# Designing a minibinder against a Burkholderiaceae substrate-binding protein

The target is a substrate-binding domain-containing protein from Burkholderiaceae, possibly a single domain of it.

Target sequence: MAGATAAWLIGQWLGERSGKVLVTLSDERFRGEEEREISFRRALRSRYPKLGLIDASGGHGLDAATGERVRAALGRRREIVAVYSMGGGNAAIVAALEARRLAPVCFVGHDLDRDNIRLLRDGRLHAVLHHDLRQDLRAACQHLMHFHRLLPAGAIAPCSSLVVITPENIPAHIAARFA

Starting binder: GLSRNQVVKMLRELGIDSEEEIEKILKLKPNSIEDFVEALLKIYDPEKIEKFIDKVLDKVEKKSR

Computed backbone of the complex, before any changes:
Amino acid sequence: MAGATAAWLIGQWLGERSGKVLVTLSDERFRGEEEREISFRRALRSRYPKLGLIDASGGHGLDAATGERVRAALGRRREIVAVYSMGGGNAAIVAALEARRLAPVCFVGHDLDRDNIRLLRDGRLHAVLHHDLRQDLRAACQHLMHFHRLLPAGAIAPCSSLVVITPENIPAHIAARFA
Amino acid sequence: GLSRNQVVKMLRELGIDSEEEIEKILKLKPNSIEDFVEALLKIYDPEKIEKFIDKVLDKVEKKSR
Repeated sequence: MAGATAAWLIGQWLGERSGKVLVTLSDERFRGEEEREISFRRALRSRYPKLGLIDASGGHGLDAATGERVRAALGRRREIVAVYSMGGGNAAIVAALEARRLAPVCFVGHDLDRDNIRLLRDGRLHAVLHHDLRQDLRAACQHLMHFHRLLPAGAIAPCSSLVVITPENIPAHIAARFA
Repeated sequence: GLSRNQVVKMLRELGIDSEEEIEKILKLKPNSIEDFVEALLKIYDPEKIEKFIDKVLDKVEKKSR
């Protein structure tokens, strides 16, 4: 779902443009990142065949490692039109692109944190695919309570749904946390 | 499914900030909330688990508006 959503956002944002989409994963062995990659590649190939891929994965979400892998993957390329960051390190990705004077038309990332909120507000990150961490932690705690027989299974709250965040709908309680 | 970064952020919200402890959970590669819970149960004793529950419930209840 998330990968197909990212492909749609990038494809619609780019319109008729062709070029390369830079993709990053932190650890493809995590099912969530694998699912993002598979669904993204499938959706992009089937609906936006004019867009190719450049893979800069393996940075483990760490800024220095992510930046280094992006720099290596870019080489001297100047046809980067979009970024889909599946695993974090977005400030380092932006820095690597700006060192080459590249500004993608659409940059889609995951999760809201201090860096991603700043980058959204600056217009350097264009959309964030977000899951409500509080809702997921509540569900986790209710599973723990159920394991200890303090809560029946039917009382466990559902996990969060995917939300597309732009500069216009950053949740206030999250923005306040990183003000 | 859960990404590496989602797992790390959840651990830090629980007060697990040690890189060594974080790596122990990451090695189990939890994919779902249920997997994340199972990983915690494998690594931490019941007293620590109760403290994690209390910490999260305080955050969720106090910021609910």

All structures and outcomes here come from computational prediction, not from measurement.

## The binder's N-terminal half

Problem: Binder Leu14, in the first helix, rests against the target's Leu137. What does L14E do?

Solution: The mutant ranks far lower, with no reliable placement on the target. Burying a charge against a leucine is probably costly, and Leu14 stays.

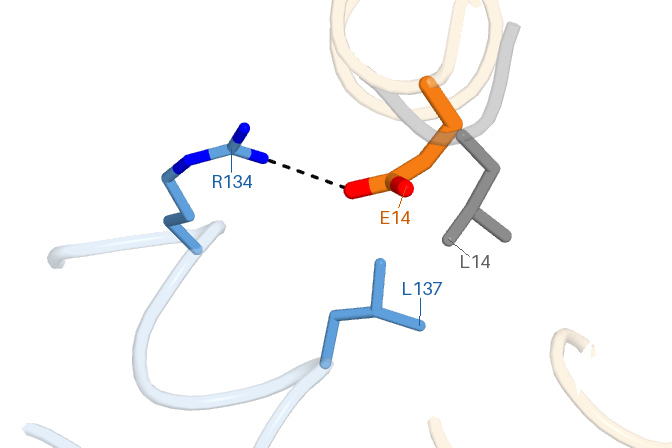
L14E near target Arg134 and Leu137, with the old side chain in gray, the new one in orange and target residues in blue. Throughout, dashed lines are the polar contacts of just the one model drawn; the discussion ignores those that don't recur across predictions.

Problem: Binder Glu13 lies against the target's Leu133 and Leu137 and forms a salt bridge with its Arg177. Glu50, in the fourth helix, has no consistent target contact. How does E13D/E50L fare?

Solution: It scores above the starting binder and becomes the parent sequence. Asp13 only grazes target Leu137, and Leu50 just reaches target Leu150. Elsewhere, binder Gln6 gains a hydrogen bond to target Asp111, and both Gln6 and Lys9 settle against target Leu133. The shorter Asp13 may make room for them, but neither substitution can be credited alone.

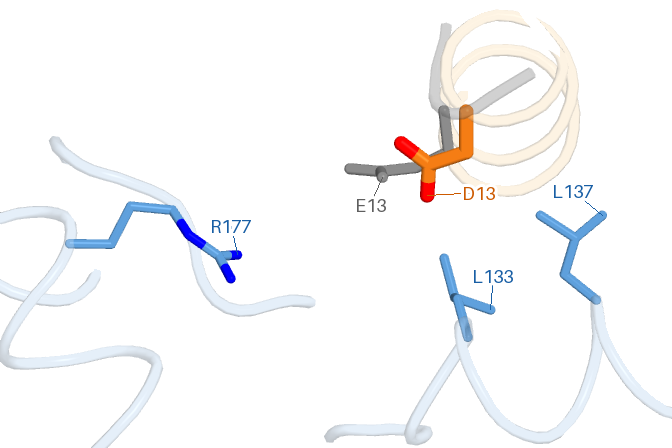
E13D with target Leu133, Leu137 and Arg177.

Problem: Binder Leu2 brushes the target's Phe30, Gly32 and Glu33, while Leu26, in the second helix, sits against that same Phe30. What happens with L2A/L26F?

Solution: This is a much poorer predicted binder, and it is dropped. No dependable complex emerges. Lost bulk at position 2, crowding at position 26 or both could be responsible.

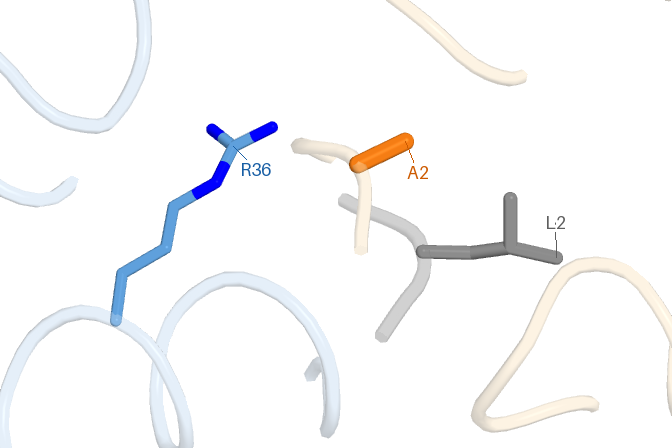
L2A with target Arg36.

## Along the target helix from Leu133 to His148

Problem: Binder Glu34, in the third helix, leans on the target's His143. What is the effect of E34D?

Solution: The mutant ranks lower, so Glu34 remains. Aspartate keeps the charge but hardly reaches the histidine, which suggests that length matters here.

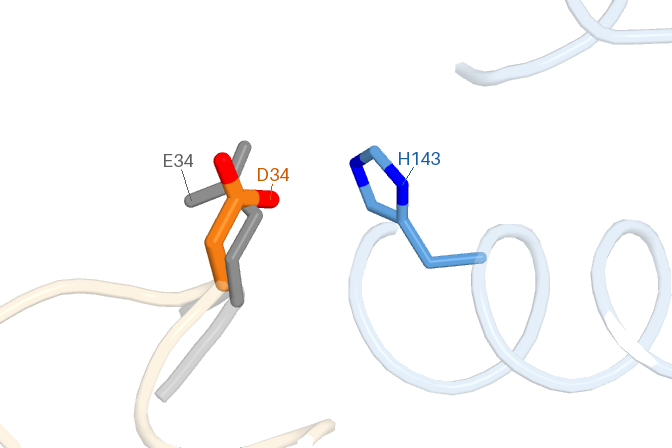
E34D with target His143.

Problem: Binder Ile53, in the fourth helix, nestles against the target's Cys141, Leu144 and Met145. How does its isomer do in I53L?

Solution: It is predicted to bind far more weakly and is discarded. Leu53 touches target Leu137 and Cys141, leaving Leu144 and Met145 behind. New salt bridges form elsewhere, but the binder's third helix loses contacts with target Ala140 and Cys159. The different branching seems to shift how the binder sits.

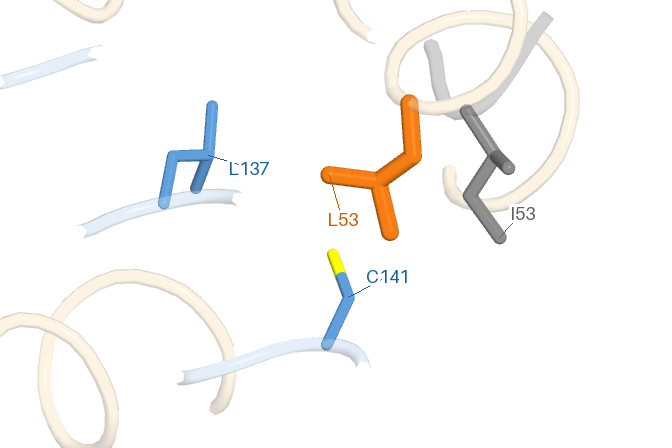
I53L with target Leu137 and Cys141, the old binder overlaid on the new pose.

## The central loop and flanking helices

Problem: Binder Lys29, in a loop, lies against the target's Arg29 and Phe30, close to that arginine's positive charge. What does K29R change?

Solution: The mutant ranks about level, and the parent sequence keeps its lysine. The new arginine holds the same contacts and adds a salt bridge to target Asp27, without evident benefit. The like charge of target Arg29 is still nearby.

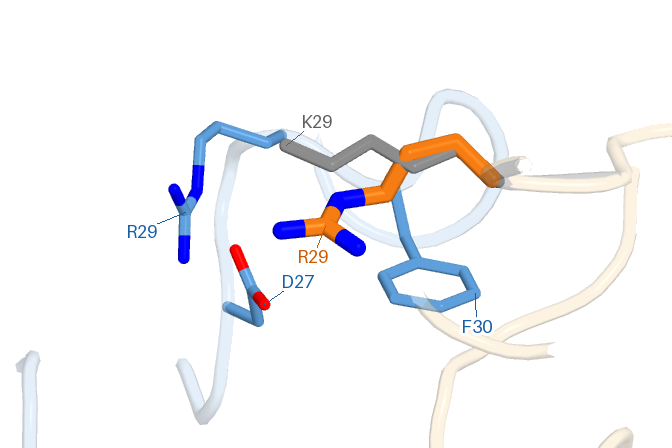
K29R with target Asp27, Arg29 and Phe30.

Problem: Binder Leu14 still meets the target's Leu137. What about L14V?

Solution: It scores far below the parent sequence, with no trustworthy binding pose, and is set aside. Valine is hydrophobic but shorter, and less suited to a helix. Together with the glutamate result, this suggests the site needs leucine's reach as well as its nonpolar character.

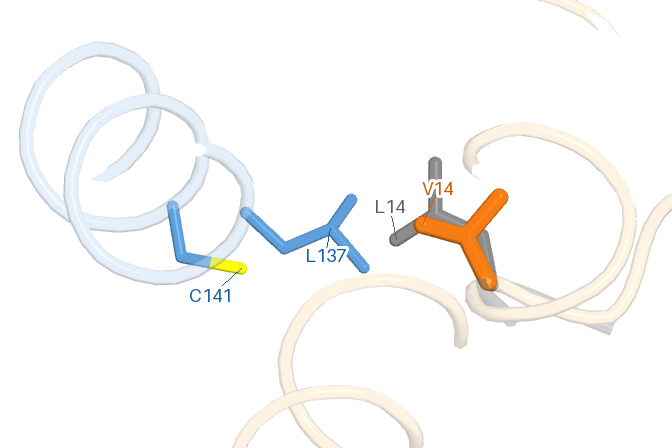
L14V with target Leu137 and Cys141.

Problem: Binder Asp13 makes only glancing contact with the target's Leu137. How does D13I compare?

Solution: The substitution is predicted to diminish binding, so Asp13 stays. Ile13 does press against target Arg134 and Leu137, and the fourth helix gains contacts. However, binder Ile33, Glu34 and Phe36 lose touch with target Cys159, His143 and Ala140, respectively. Added bulk may tip the third helix away.

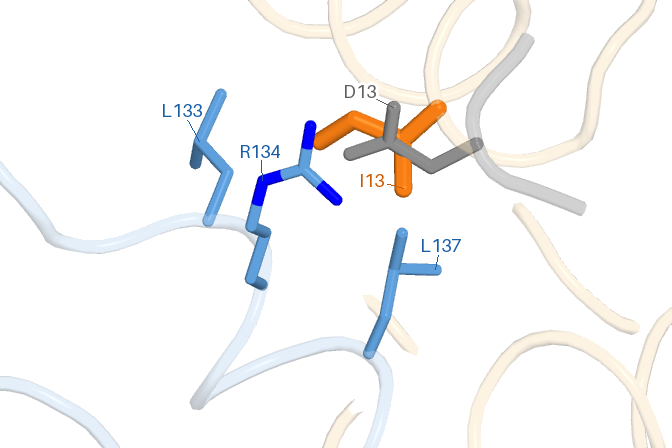
D13I with target Leu133, Arg134 and Leu137.

Problem: Binder Ile33, in the third helix, fits against the target's Asp136, Ala140 and Cys159. What follows from I33G?

Solution: The mutant ranks far lower and is rejected, its position on the target now uncertain. Glycine removes the whole side chain, probably leaving a gap and loosening the helix.

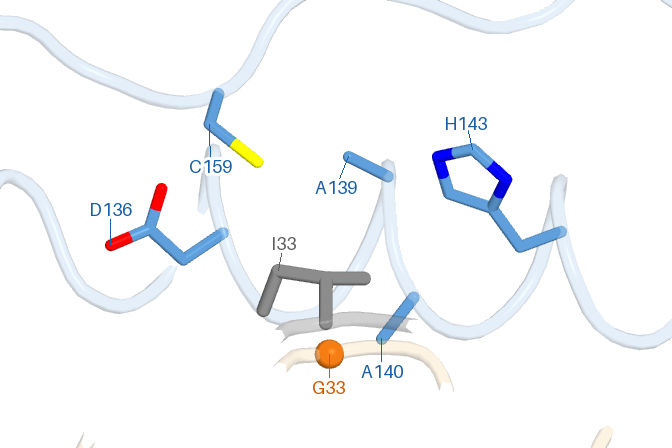
I33G with target Asp136, Ala139, Ala140, His143 and Cys159.

## The N-terminus and central loop

Problem: Binder Leu2 only skims the target's Phe30, Gly32 and Glu33. What does L2Y do on its own?

Solution: It is predicted to boost binding and joins the parent sequence. Tyr2 lies against target Asp136 and hydrogen-bonds to it, while binder Gln6 gains a hydrogen bond to target Arg36. A long aromatic side chain with a hydroxyl tip appears to reach a partner that leucine cannot use.

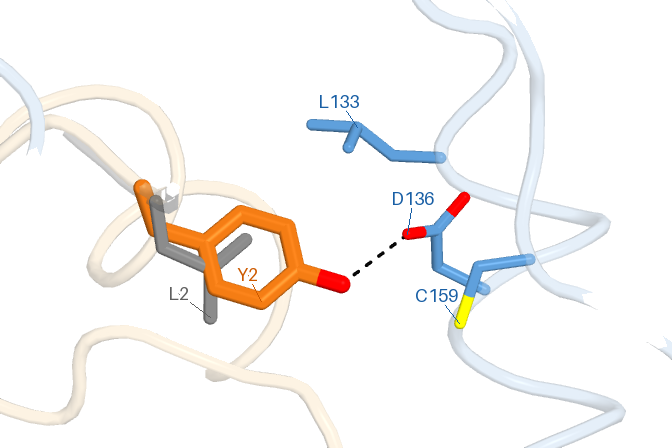
L2Y with target Leu133, Asp136 and Cys159.

Problem: With Tyr2 in place, binder Lys29 touches the target's Arg29 and Phe30 only lightly. How does K29R fare in this background?

Solution: It scores above the parent sequence and is carried forward. The binder's arginine lies against target Arg29, and binder Arg4 gains contact with target Asp27. Arginines can stack their flat ends despite their like charges, which may help. Since the same substitution was neutral earlier, its value seems to depend on the surrounding sequence.

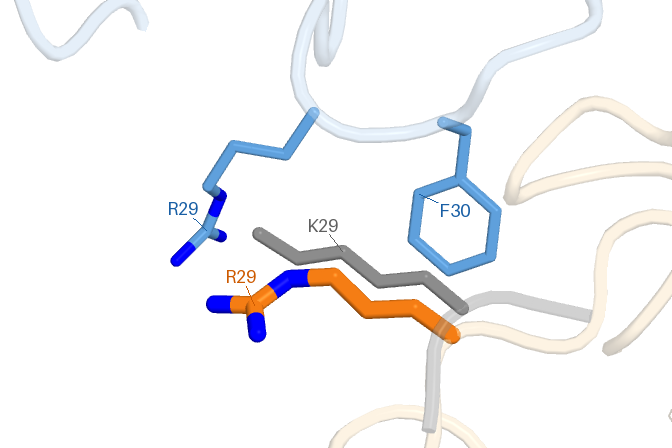
K29R with target Arg29 and Phe30.

Problem: Binder Tyr2 contacts and hydrogen-bonds to the target's Asp136, and its backbone pairs with target Gly32. What is the result of Y2H?

Solution: The mutant is predicted to bind much more weakly, with no credible docked structure, and Tyr2 is retained. Histidine can also donate a hydrogen bond, but it is shorter and more polar, so it may fail to fill the site or reach Asp136.

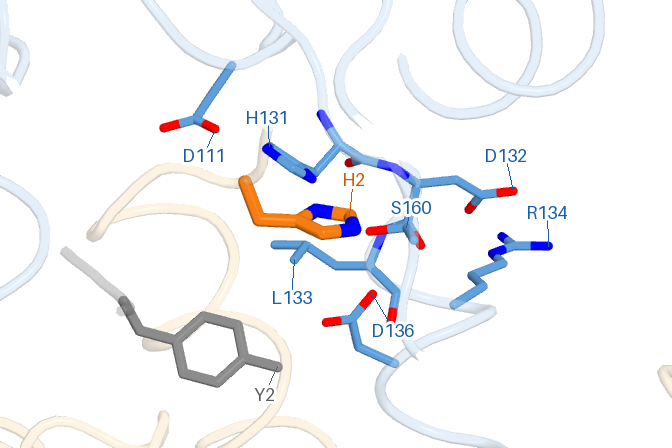
Y2H overlaid on the earlier design's pose, near target residues including Asp111, Leu133 and Asp136.

## Around the target's Phe30, Arg31 and Ala140

Problem: Binder Asn31, in the loop before the third helix, rests on the target's Arg31. What does N31S bring?

Solution: It is a better predicted binder and becomes the parent sequence. Ser31 keeps the same contact. Binder Tyr2, Arg29 and Pro46 gain contacts with target Leu133, Phe30 and His148, respectively, while Glu34 loses target His143. The local contact does not explain the gain, though a smaller residue may let the binder settle closer.

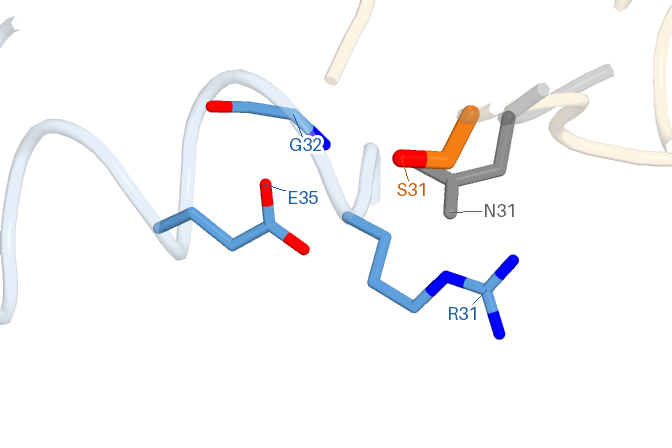
N31S with target Arg31, Gly32 and Glu35.

Problem: Binder Ser31 now sits against the target's Arg31. What happens with S31K?

Solution: The mutant ranks far lower and gives no convincing complex, so Ser31 stays. A long, positive side chain probably crowds and repels the target's arginine, where the smaller, neutral asparagine and serine both fit.

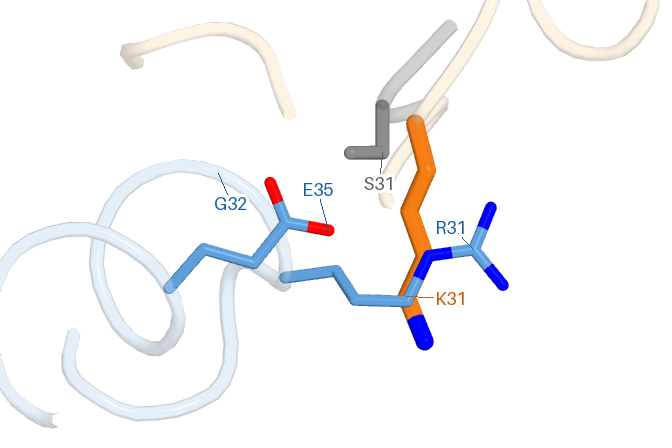
S31K overlaid on the earlier design's pose, with target Arg31, Gly32 and Glu35.

Problem: Binder Leu26 lies against the ring of the target's Phe30. How does L26R do?

Solution: It is predicted to diminish binding sharply and is not kept. No binding mode can be assigned with confidence. Arginine likely brings charge and excess length into a hydrophobic contact.

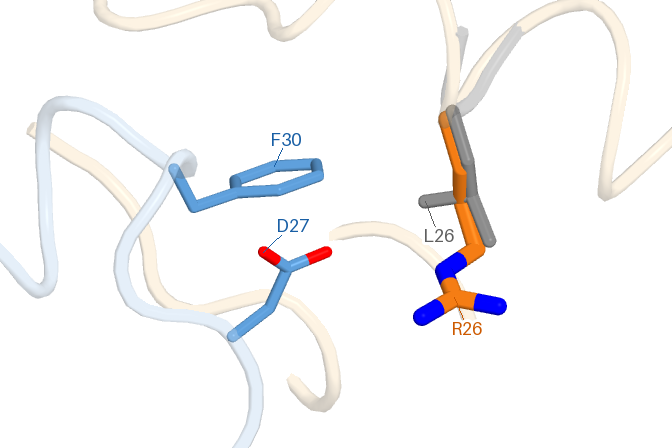
L26R overlaid on the earlier design's pose, with target Asp27 and Phe30.

Problem: Binder Ile33 still meets the target's Asp136, Ala140 and Cys159. What does I33V do?

Solution: The mutant scores below the parent sequence, so Ile33 remains. Val33 keeps those neighbors and adds target Ala139, but binder Gly1 and Arg4 lose backbone hydrogen bonds to target Glu35 and Glu33. The smaller side chain may subtly reseat the binder, a milder penalty than with glycine.

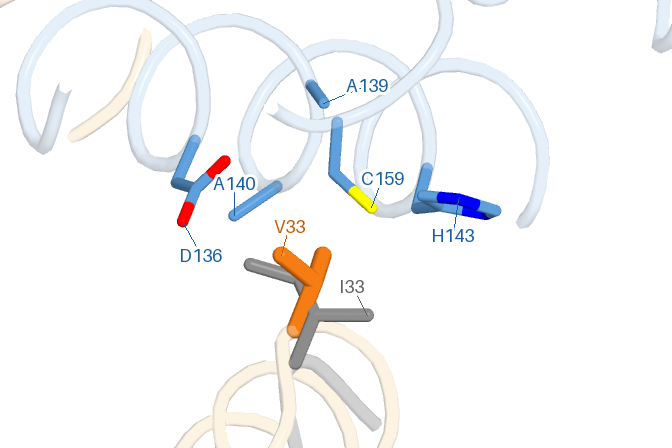
I33V with target Asp136, Ala139, Ala140, His143 and Cys159.

## What the target wants from a binder

The best design carries L2Y/E13D/K29R/N31S/E50L. It ranks far higher than the starting binder, and its interface is predicted with confidence.

Final binder: GYSRNQVVKMLRDLGIDSEEEIEKILKLRPSSIEDFVEALLKIYDPEKILKFIDKVLDKVEKKSR

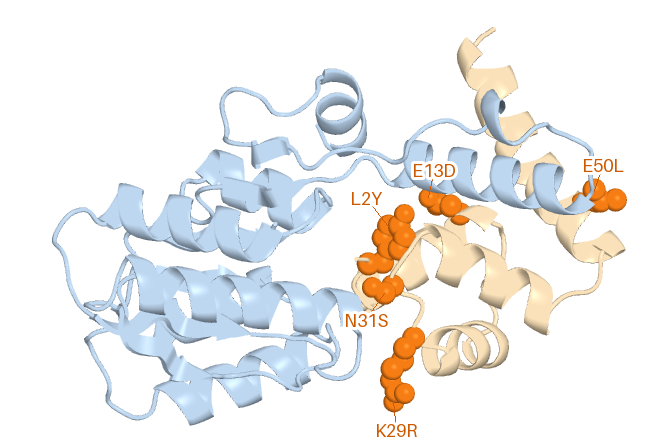
The final complex, with the target in pale blue, the binder in pale orange and side chains that differ from the start as orange spheres.

The predictions favor closely fitted hydrophobic side chains at the center of the interface: binder Leu14 on target Leu137, Leu26 on Phe30, Ile33 by Ala140 and Cys159, and Ile53 on Cys141, Leu144 and Met145. Even conservative swaps at binder positions 14, 33 and 53 rank lower. Binder Phe36, Val37, Leu41, Ile49 and Val56 extend this surface, though they are untested.

Around it, the predictions favor tyrosine at binder position 2 to reach target Asp136, and a small, neutral serine at 31 beside target Arg31. Arginine at 29 helps only in the background with Tyr2. Glutamate does better than aspartate at 34, and Asp13 and Leu50 are supported only as a pair.

The changes to avoid, by these predictions, are charge at binder positions 14 and 26, lysine at 31, histidine at 2, isoleucine at 13 and a smaller side chain at 33. An extra salt bridge or local contact is no guarantee of a gain, especially when the binder loses contacts elsewhere.